# Designing a minibinder against a YgjP-like metallopeptidase domain

Our target is the YgjP-like metallopeptidase domain-containing protein from unclassified Syntrophus.

Target sequence: MIKKCEAVARAPLAVRPDTIELPALGESWRIDYLPTNTRRVGVMMEQPGRLTVYGAVADHGACLAVLKRWLKRRTREELVPWLAMLAGQGGFTFNEVLVRGQKTRWASCSSKGTISLSYKLLFLERHLVRYVLLHELCHTVCMNHSPRFWTLLSRYEPECRAIRRRMRGDWRRVPVWVEDTGN

Starting binder, 73 residues: QMSIEEQITAVAKEIIENRDSMSPDELRELIARLNRLLEELEREEEEQDEAEAAMMGEYGENNPDFFDFFADD

A model of the two together, with the target as the first chain:
């Protein structure tokens, strides 16, 4: 075991983060909270590694909401084009991509070729995100986890079954403030 | 053309960097503009969320057509 569980129990109340690590993008962000006289809360990427949350920042819920929307925008900007690139390289087609904050899923694919990505993917290491994207693309060809599906996926990721087993614990990499865990 | 996010960033940056040297009226106008832009962005994002929810709502999160990444746990 490389990393111990956090010593602090996960609190039912979300705490505003001081930093955000996005391994999927190789990014580290320090967050500044800057009170301004605006009624609303906003977020901007002031410079590489510096994220400013401004406005009515005493409203911690509003701060978390704007950060989650920022994660959603980053997912659309960074992972959706990557999905399309992988699809082109592998000869896959899909109809639409949705970005959501699913509670129990990293991603999913419908029989009509709609792929749903969780913005929580941003907290996974990049090679694991690649695996998830390929997994969903393979569902556009094979809608179950039959031997045919695994044979197809293994063409792109030979260690696919081992990665899947290891990923079962990776949900803990998602920060508490991102989870919709009240009490 | 500047996207709404780019407009928001430009106005927010101007306020944050220059608010100590602005007249109160000038600052008030920029804050009002920023609030309107943030409201518009929120509306656009809510509309997109609703459209995406409608796609999932026809099938739902428990929709048998959407295969779970870990369906064969």

Every structure and every binding outcome in this talk is computed, not measured, so experiments could disagree.

## 1. Candidate E39A + D68H

We begin with two edits. The binder's Glu39, on helix 2, forms salt bridges with the target's Arg39 and Arg40 and lies against Arg40. Its Asp68, on the C-terminal strand, rests against the target's Arg105.

In silico, the E39A + D68H variant's affinity improves over the starting design, so both edits carry forward as the current lead.

Ala39 keeps only the contact with Arg40. His68 hydrogen-bonds to Arg105 and also touches Ser108, while the neighboring Phe69 and Ala71 gain backbone hydrogen bonds to the target. Those strand contacts probably outweigh the lost salt bridges, though the edits arrive together.

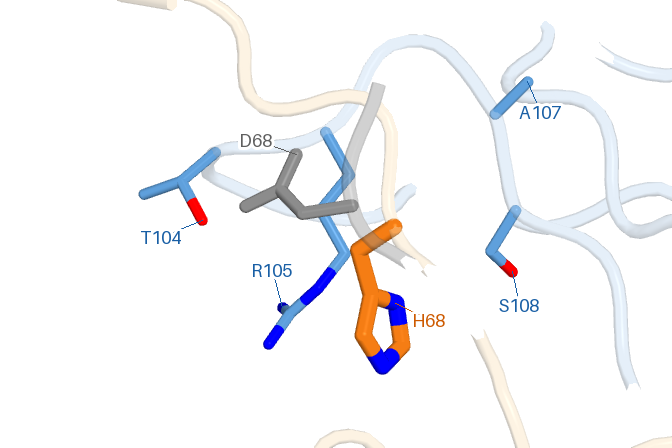
Close-up of D68H, with the old side chain in gray, the new one in orange, and the target's Thr104, Arg105, Ala107 and Ser108 in blue. Here and below, any dashes link polar atoms that lie close in one sampled model; some don't hold up in repeat predictions, and the text doesn't count them.

## 2. Candidate I8V + D65G

Ile8, on the binder's helix 1, only grazes the target's Tyr54. Asp65, in the loop before the strand, shares a backbone hydrogen bond with the target's Ser111.

It is I8V + D65G whose consequences we take next: predicted binding worsens, and the current lead stays.

Val8 grazes Tyr54 just as before. Gly65 loses the Ser111 bond, and the whole binder shifts. Binder Phe67 gives up its backbone pairing with Cys109, and Glu61 its salt bridge with Arg105. These losses plausibly explain the decline, but we can't say which edit sets off the shift.

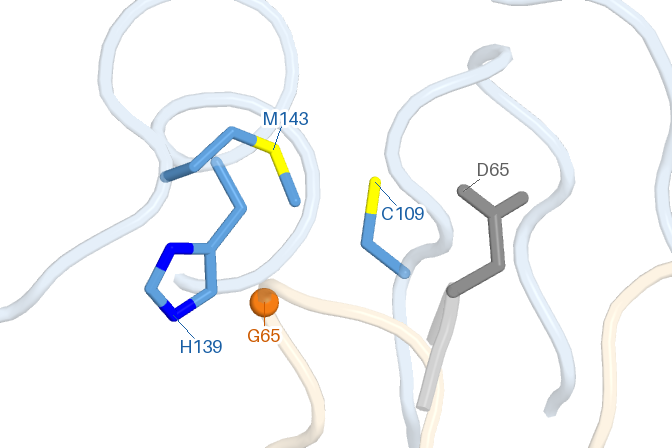
Close-up of D65G, with the old binder laid onto the new pose and the target's Cys109, His139 and Met143 drawn.

## 3. Candidate R19I + E52P + E61W

Now three edits. Arg19, on helix 1, uses its side chain to hydrogen-bond the backbone of the target's Pro35. Glu52, on helix 2, forms salt bridges with Lys72 and Arg76, touches Leu98, and hydrogen-bonds the backbone of Val99. Glu61, in the loop, touches Gln102 and Arg105, and holds Arg105 by a salt bridge and a backbone hydrogen bond.

The binding outlook for R19I + E52P + E61W is strongly negative by prediction, and the lead is unchanged.

The model can't place this variant reliably, so there are no new contacts to read. Proline usually disrupts a helix, which may be part of the trouble, but the three edits aren't separated.

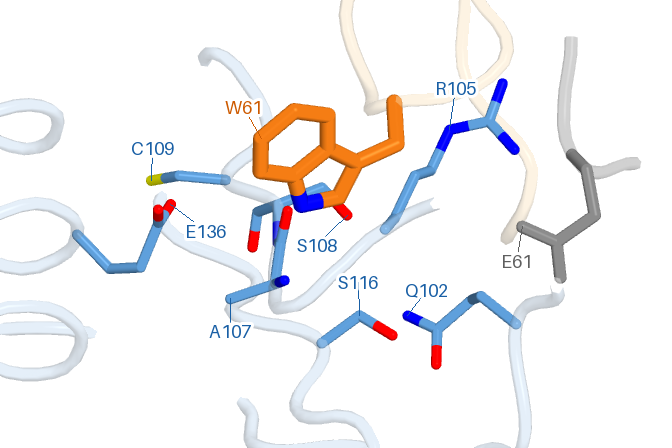
Close-up of E61W, with the variant laid onto the earlier design's pose and the target's Gln102, Arg105, Ala107, Ser108, Cys109, Ser116 and Glu136 drawn.

## 4. Candidate E45L + F66Y

Glu45, on helix 2, lies against the target's Arg69 and forms salt bridges with Arg69 and Arg73. Phe66, on the strand, nestles against Ser108, Cys109, Ser110 and Thr114.

For E45L + F66Y, predicted binding to the target is far lower, and the lead stands.

Leu45 still touches Arg69, but both salt bridges are gone. Tyr66 keeps its neighbors except Thr114. An uncharged leucine can't pair with two arginines, which likely hurts, although the tyrosine may contribute too.

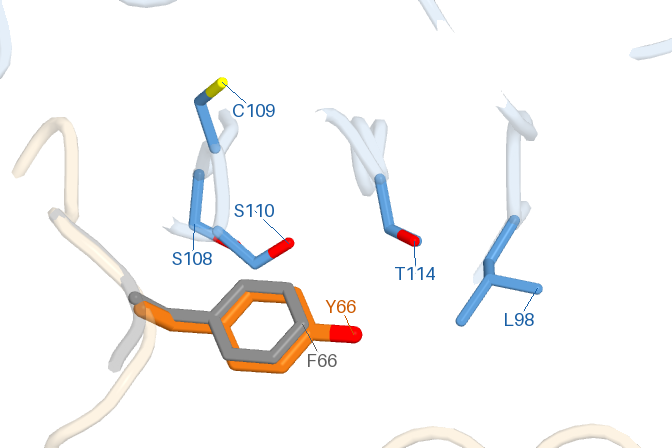
Close-up of F66Y, with the target's Leu98, Ser108, Cys109, Ser110 and Thr114 drawn.

## 5. Candidate H68S + D73Q

We return to position 68, where the lead's His68 hydrogen-bonds to the target's Arg105 and touches Arg105 and Ser108. Asp73, at the C-terminal end, makes a backbone hydrogen bond to Arg164.

For the mutation H68S + D73Q, the computed binding call is roughly unchanged relative to the current lead, so neither edit is adopted.

Ser68 still hydrogen-bonds to Arg105 but no longer reaches Ser108. Gln73 makes only light contact with Arg164 and Arg168. Serine, like histidine, is polar, which may be why the exchange costs so little.

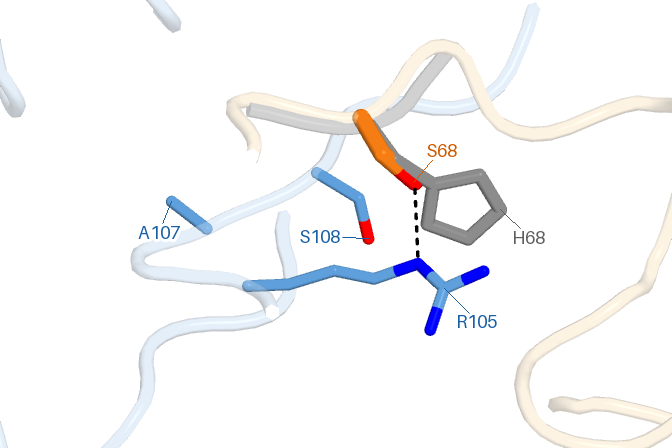
Close-up of H68S, with the target's Arg105, Ala107 and Ser108 drawn.

## 6. Candidate E45D + E61K

Here is Glu45 again, with its salt bridges to the target's Arg69 and Arg73, and Glu61, which holds Arg105 through both its side chain and its backbone.

In silico, the E45D + E61K variant's affinity declines sharply relative to the current lead, which remains in place.

Asp45 preserves the contact with Arg69 and both salt bridges. Lys61 has no steady contact at all. A positive lysine should be repelled by Arg105, so it's the likelier culprit, though this pair doesn't prove it.

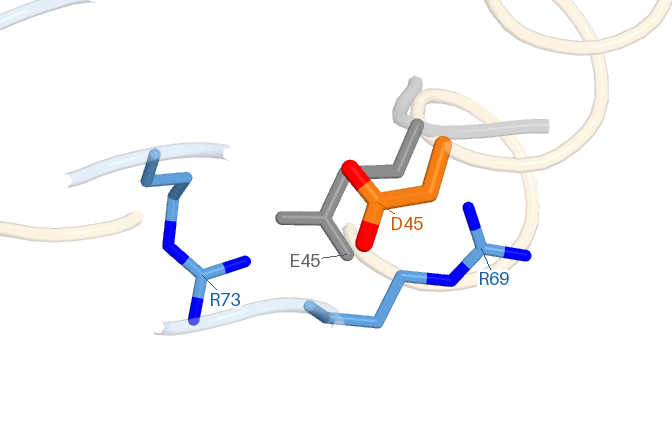
Close-up of E45D, with the target's Arg69 and Arg73 drawn.

## 7. Candidate E61K + F69L

E61K comes back with a different partner. Phe69, on the strand, pairs its backbone with the target's Trp106 and Ala107, and its ring sits among Trp106, Ala107, Tyr131, Val132, His135 and Met167.

It is E61K + F69L whose consequences we look at now: predicted binding worsens greatly, and the lead holds its place.

Again the model finds no dependable pose, so the new contacts can't be read. Leucine is smaller than phenylalanine and has no aromatic ring, so it may fill that site poorly, but Lys61 is present as well.

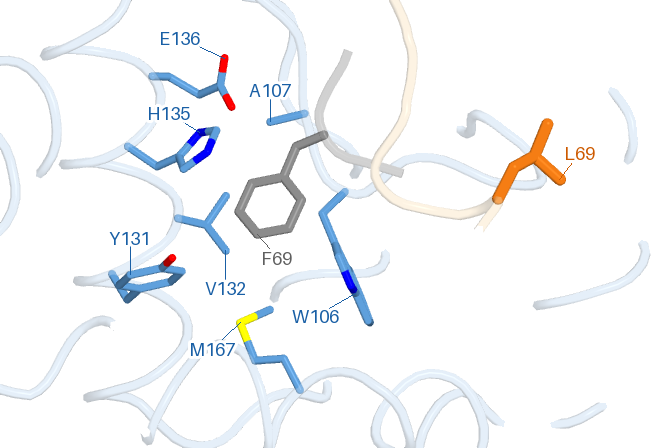
Close-up of F69L, with the variant laid onto the earlier design's pose and the target's Trp106, Ala107, Tyr131, Val132, His135, Glu136 and Met167 drawn.

## 8. Candidate E5L + A71M

Glu5, on helix 1, forms a salt bridge with the target's Arg73 but sits close to the like-charged Glu77. Ala71, just after the strand, pairs its backbone with Thr104 and touches Thr104 and Trp171.

The binding outlook for E5L + A71M is positive by prediction, and this candidate becomes the current lead.

Leu5 still lies against Arg73. Met71 keeps the backbone pairing and now also touches Arg105, Trp106 and Lys120. Methionine's longer side chain gives it more surface to bury, a likely source of the gain, though Leu5 may share in it.

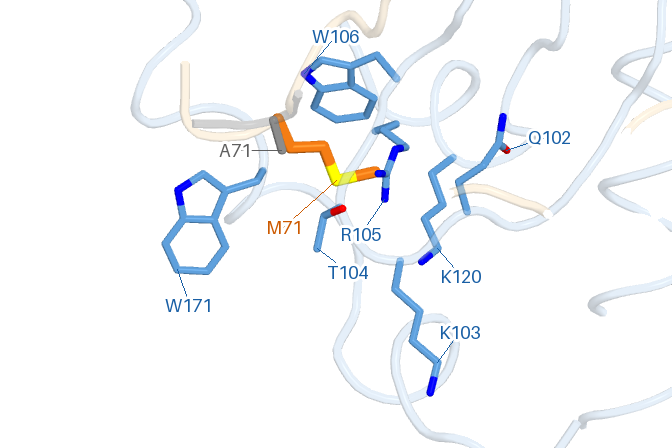
Close-up of A71M, with the target's Gln102, Lys103, Thr104, Arg105, Trp106, Lys120 and Trp171 drawn.

## 9. Candidate I31Q + N35E + A51Y

All three edits are on helix 2. Ile31 touches the target's Asn37 and Thr38. Asn35 touches Thr38 and Arg39, and its side chain hydrogen-bonds the backbone of Arg39 and Arg40. Ala51 has no steady contact.

For I31Q + N35E + A51Y, predicted binding to the target is higher, and all three edits join the lead.

Gln31 makes only slight contact. Glu35 keeps everything Asn35 had and adds a salt bridge with Arg40. Tyr51 touches and hydrogen-bonds Glu96. The new polar contacts at 35 and 51 fit the improvement, but their shares can't be separated.

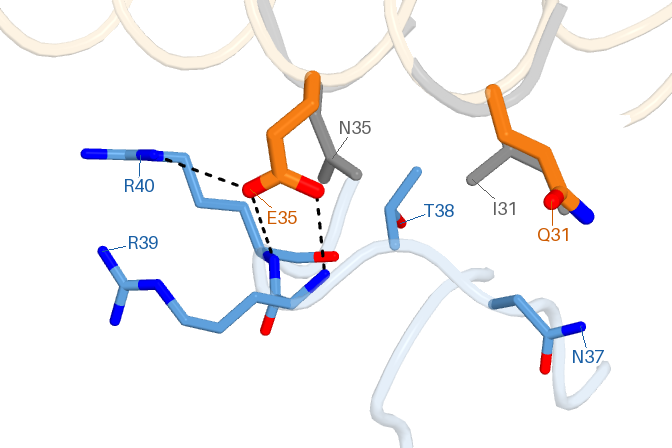
Close-up of N35E and I31Q, with the target's Asn37, Thr38, Arg39 and Arg40 drawn.

## 10. Candidate A53D + F67H

Ala53, on helix 2, lightly brushes the target's Arg100. Phe67, on the strand, pairs its backbone with Cys109 and rests on His139, Asn144 and His145.

For the mutation A53D + F67H, the computed binding call is about level with the current lead, which we keep.

Asp53 forms a salt bridge with Arg100. His67 keeps the Cys109 pairing, touches His139, Met143 and His145, and hydrogen-bonds the backbone of Met143. Histidine is aromatic as well as polar, so it may stand in for phenylalanine here. Why the new salt bridge brings no visible gain isn't clear from the contacts.

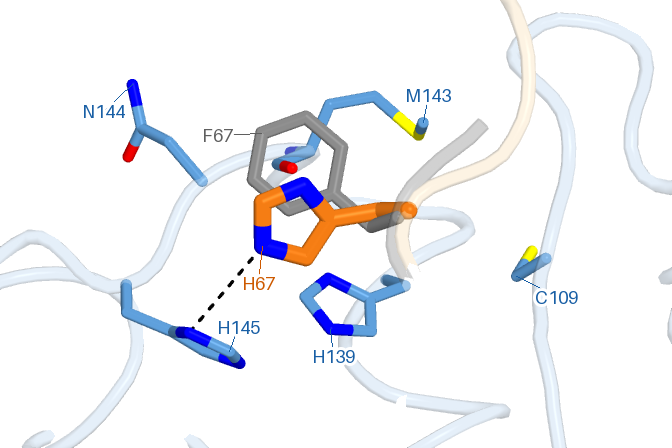
Close-up of F67H, with the target's Cys109, His139, Met143, Asn144 and His145 drawn.

## 11. Candidate D65G + F67H

D65G returns, now alongside F67H. In this lead, Asp65 holds the target's Ser111 with both backbone and side chain, and Phe67 is as we just saw it.

In silico, the D65G + F67H variant's affinity is about on par with the current lead, so nothing changes.

Gly65 loses both hydrogen bonds to Ser111. His67 keeps its pairing with Cys109 and touches His139 and Met143. Elsewhere, binder Asn62 gains a hydrogen bond to Arg105, which may offset part of the loss.

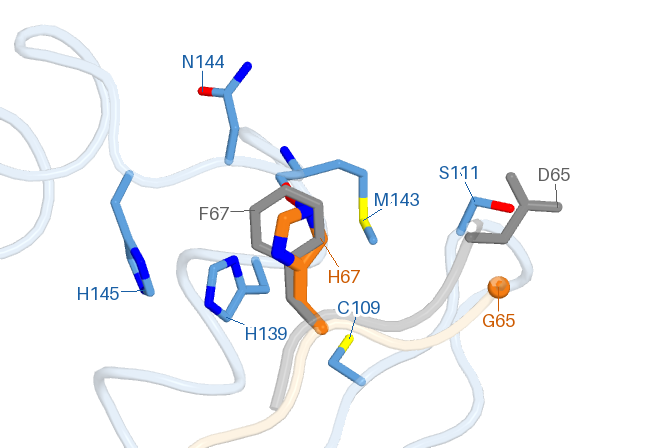
Close-up of F67H and D65G, with the target's Cys109, Ser111, His139, Met143, Asn144 and His145 drawn.

## 12. Candidate F66W + F67H

Two neighbors on the strand change together. Phe66 touches the target's Ser108, Cys109 and Ser110, and Phe67 has its usual place by Cys109 and His139.

It is F66W + F67H whose consequences come next: predicted binding roughly holds, and the lead stays.

Trp66 reaches further, to Thr114 and Ser116. His67 again hydrogen-bonds the backbone of Met143. Meanwhile Asp65 loses its side-chain bond to Ser111, and Asp73 its backbone bond to Arg168, so the larger ring's extra contact may simply be cancelled out.

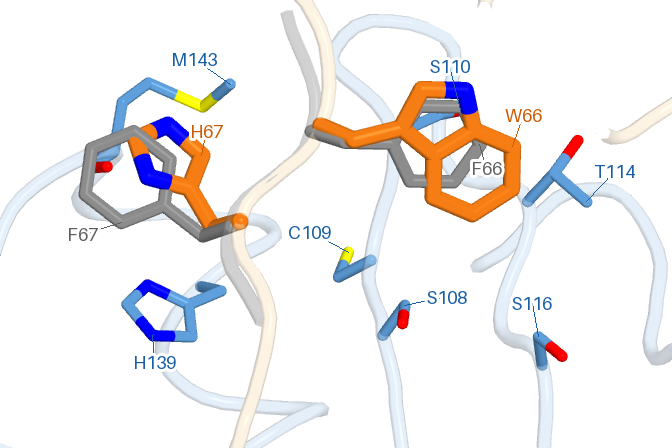
Close-up of F67H and F66W, with the target's Ser108, Cys109, Ser110, Thr114, Ser116, His139 and Met143 drawn.

## 13. Candidate E42K + E52R + F67L

Glu42, on helix 2, forms a salt bridge with the target's Arg40. Glu52 bridges Lys72 and Arg76, and Phe67 sits on the strand as before.

The binding outlook for E42K + E52R + F67L is strongly negative by prediction, and the lead is kept.

Lys42 only skims Arg69. Arg52 keeps its bond to the backbone of Val99 but now sits near the like-charged Arg76. Leu67 retains the Cys109 pairing and its neighbors. Two positive side chains facing a positive surface are the likeliest cause, though Leu67 isn't cleared.

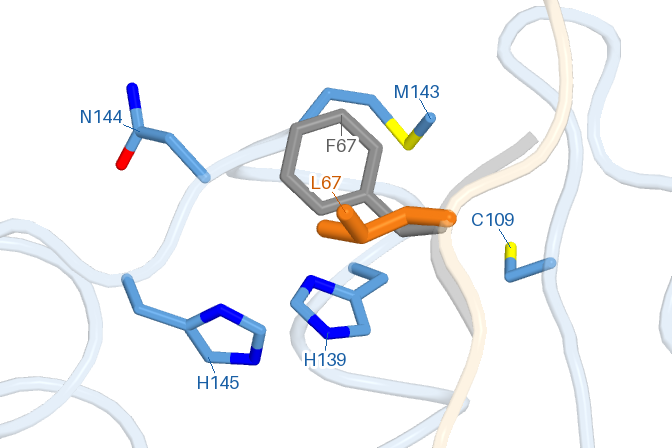
Close-up of F67L, with the target's Cys109, His139, Met143, Asn144 and His145 drawn.

## 14. Candidate I15V + I16V + R19Q

This one stays on helix 1. Ile15 has no steady contact, Ile16 sits against the target's Leu34 and Tyr54, and Arg19 now lightly touches Leu34, Pro35 and Thr36.

For I15V + I16V + R19Q, predicted binding to the target is essentially steady, and the lead is retained.

Val15 touches Thr36, Val16 moves its contact to Met44, and Gln19 stays near Pro35 and Thr36. Valine is smaller than isoleucine but just as greasy, which may explain the tolerance.

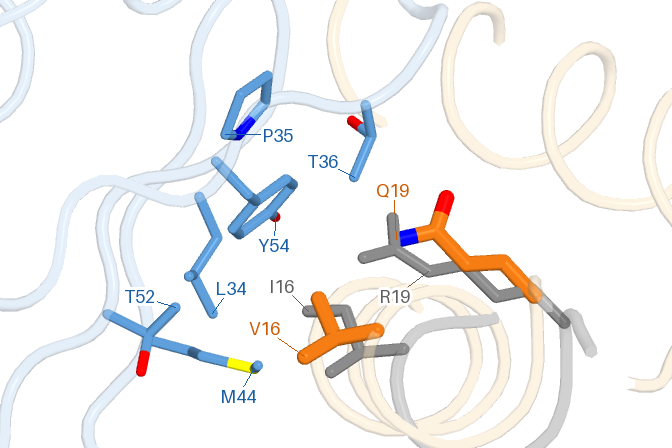
Close-up of I16V and R19Q, with the target's Leu34, Pro35, Thr36, Met44, Thr52 and Tyr54 drawn.

## 15. Candidate E52D + F67H + D73Q

Glu52 has its salt bridges to Lys72 and Arg76, Phe67 its place on the strand, and Asp73 a backbone hydrogen bond to the target's Arg168.

For the mutation E52D + F67H + D73Q, the computed binding call is about unchanged relative to the current lead, so the edits are left out.

Asp52 loses Lys72 but keeps Arg76, Leu98 and the backbone of Val99. His67 repeats its bond to the backbone of Met143, and Gln73's backbone switches to Arg164. Keeping the negative charge at 52 probably matters more than the exact side-chain length.

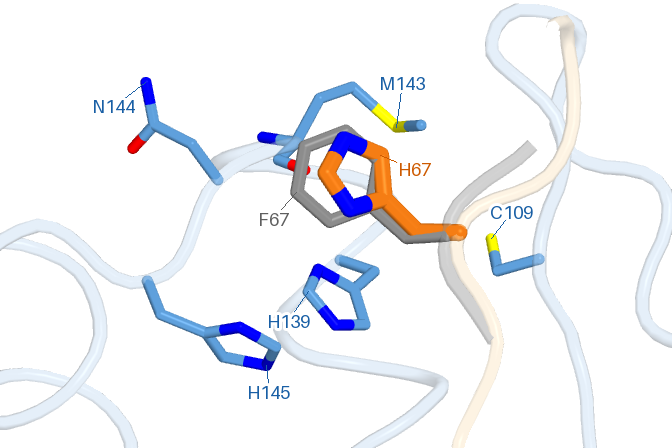
Close-up of F67H, with the target's Cys109, His139, Met143, Asn144 and His145 drawn.

## The overall best

The best design is the lead from candidate 9, carrying E5L, I31Q, N35E, E39A, A51Y, D68H and A71M. It is predicted to bind far better than the starting design.

Final binder: QMSILEQITAVAKEIIENRDSMSPDELRELQARLERLLAELEREEEEQDEYEAAMMGEYGENNPDFFHFFMDD

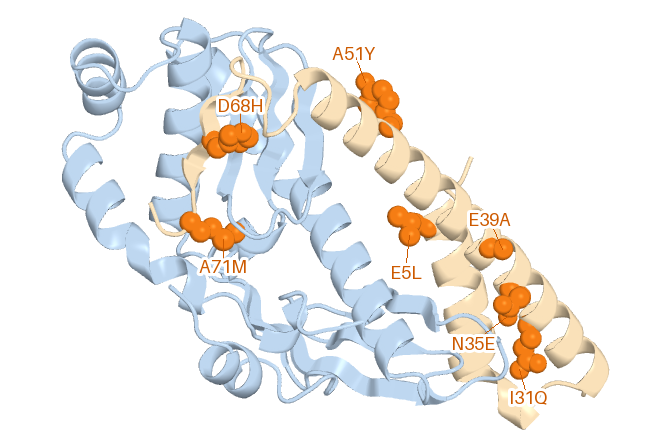
The whole final complex, with the target in pale blue, the binder in pale orange, and the side chains that differ from the start as orange spheres.

## What this target wants from a binder

The predictions favor a greasy, aromatic strand. Phe69 fills the site around the target's Trp106, Tyr131, Val132, His135 and Met167, and its one replacement, leucine, fails in company with E61K. Position 67 accepts phenylalanine or histidine. Position 66 suits phenylalanine and tolerates tryptophan. Position 68 works with a polar histidine or serine, and 71 appears to like a long, greasy methionine.

They also favor acids on helix 2, facing the target's arginines and lysine: Glu35, Glu42, Glu45, Asp49 and Glu52, with aspartate tolerated at 52. Not every acid is needed, since Ala39 sits in the best design. In the loop, Glu61 answers Arg105. Helix 1 asks for less: leucine at 5 and isoleucine or valine at 16 serve well.

What to avoid is positive charge at 42, 52 and 61, proline within helix 2, and loss of the acid at 45. Each of these warnings comes from edits made in combination, so treat them as strong hints rather than settled rules.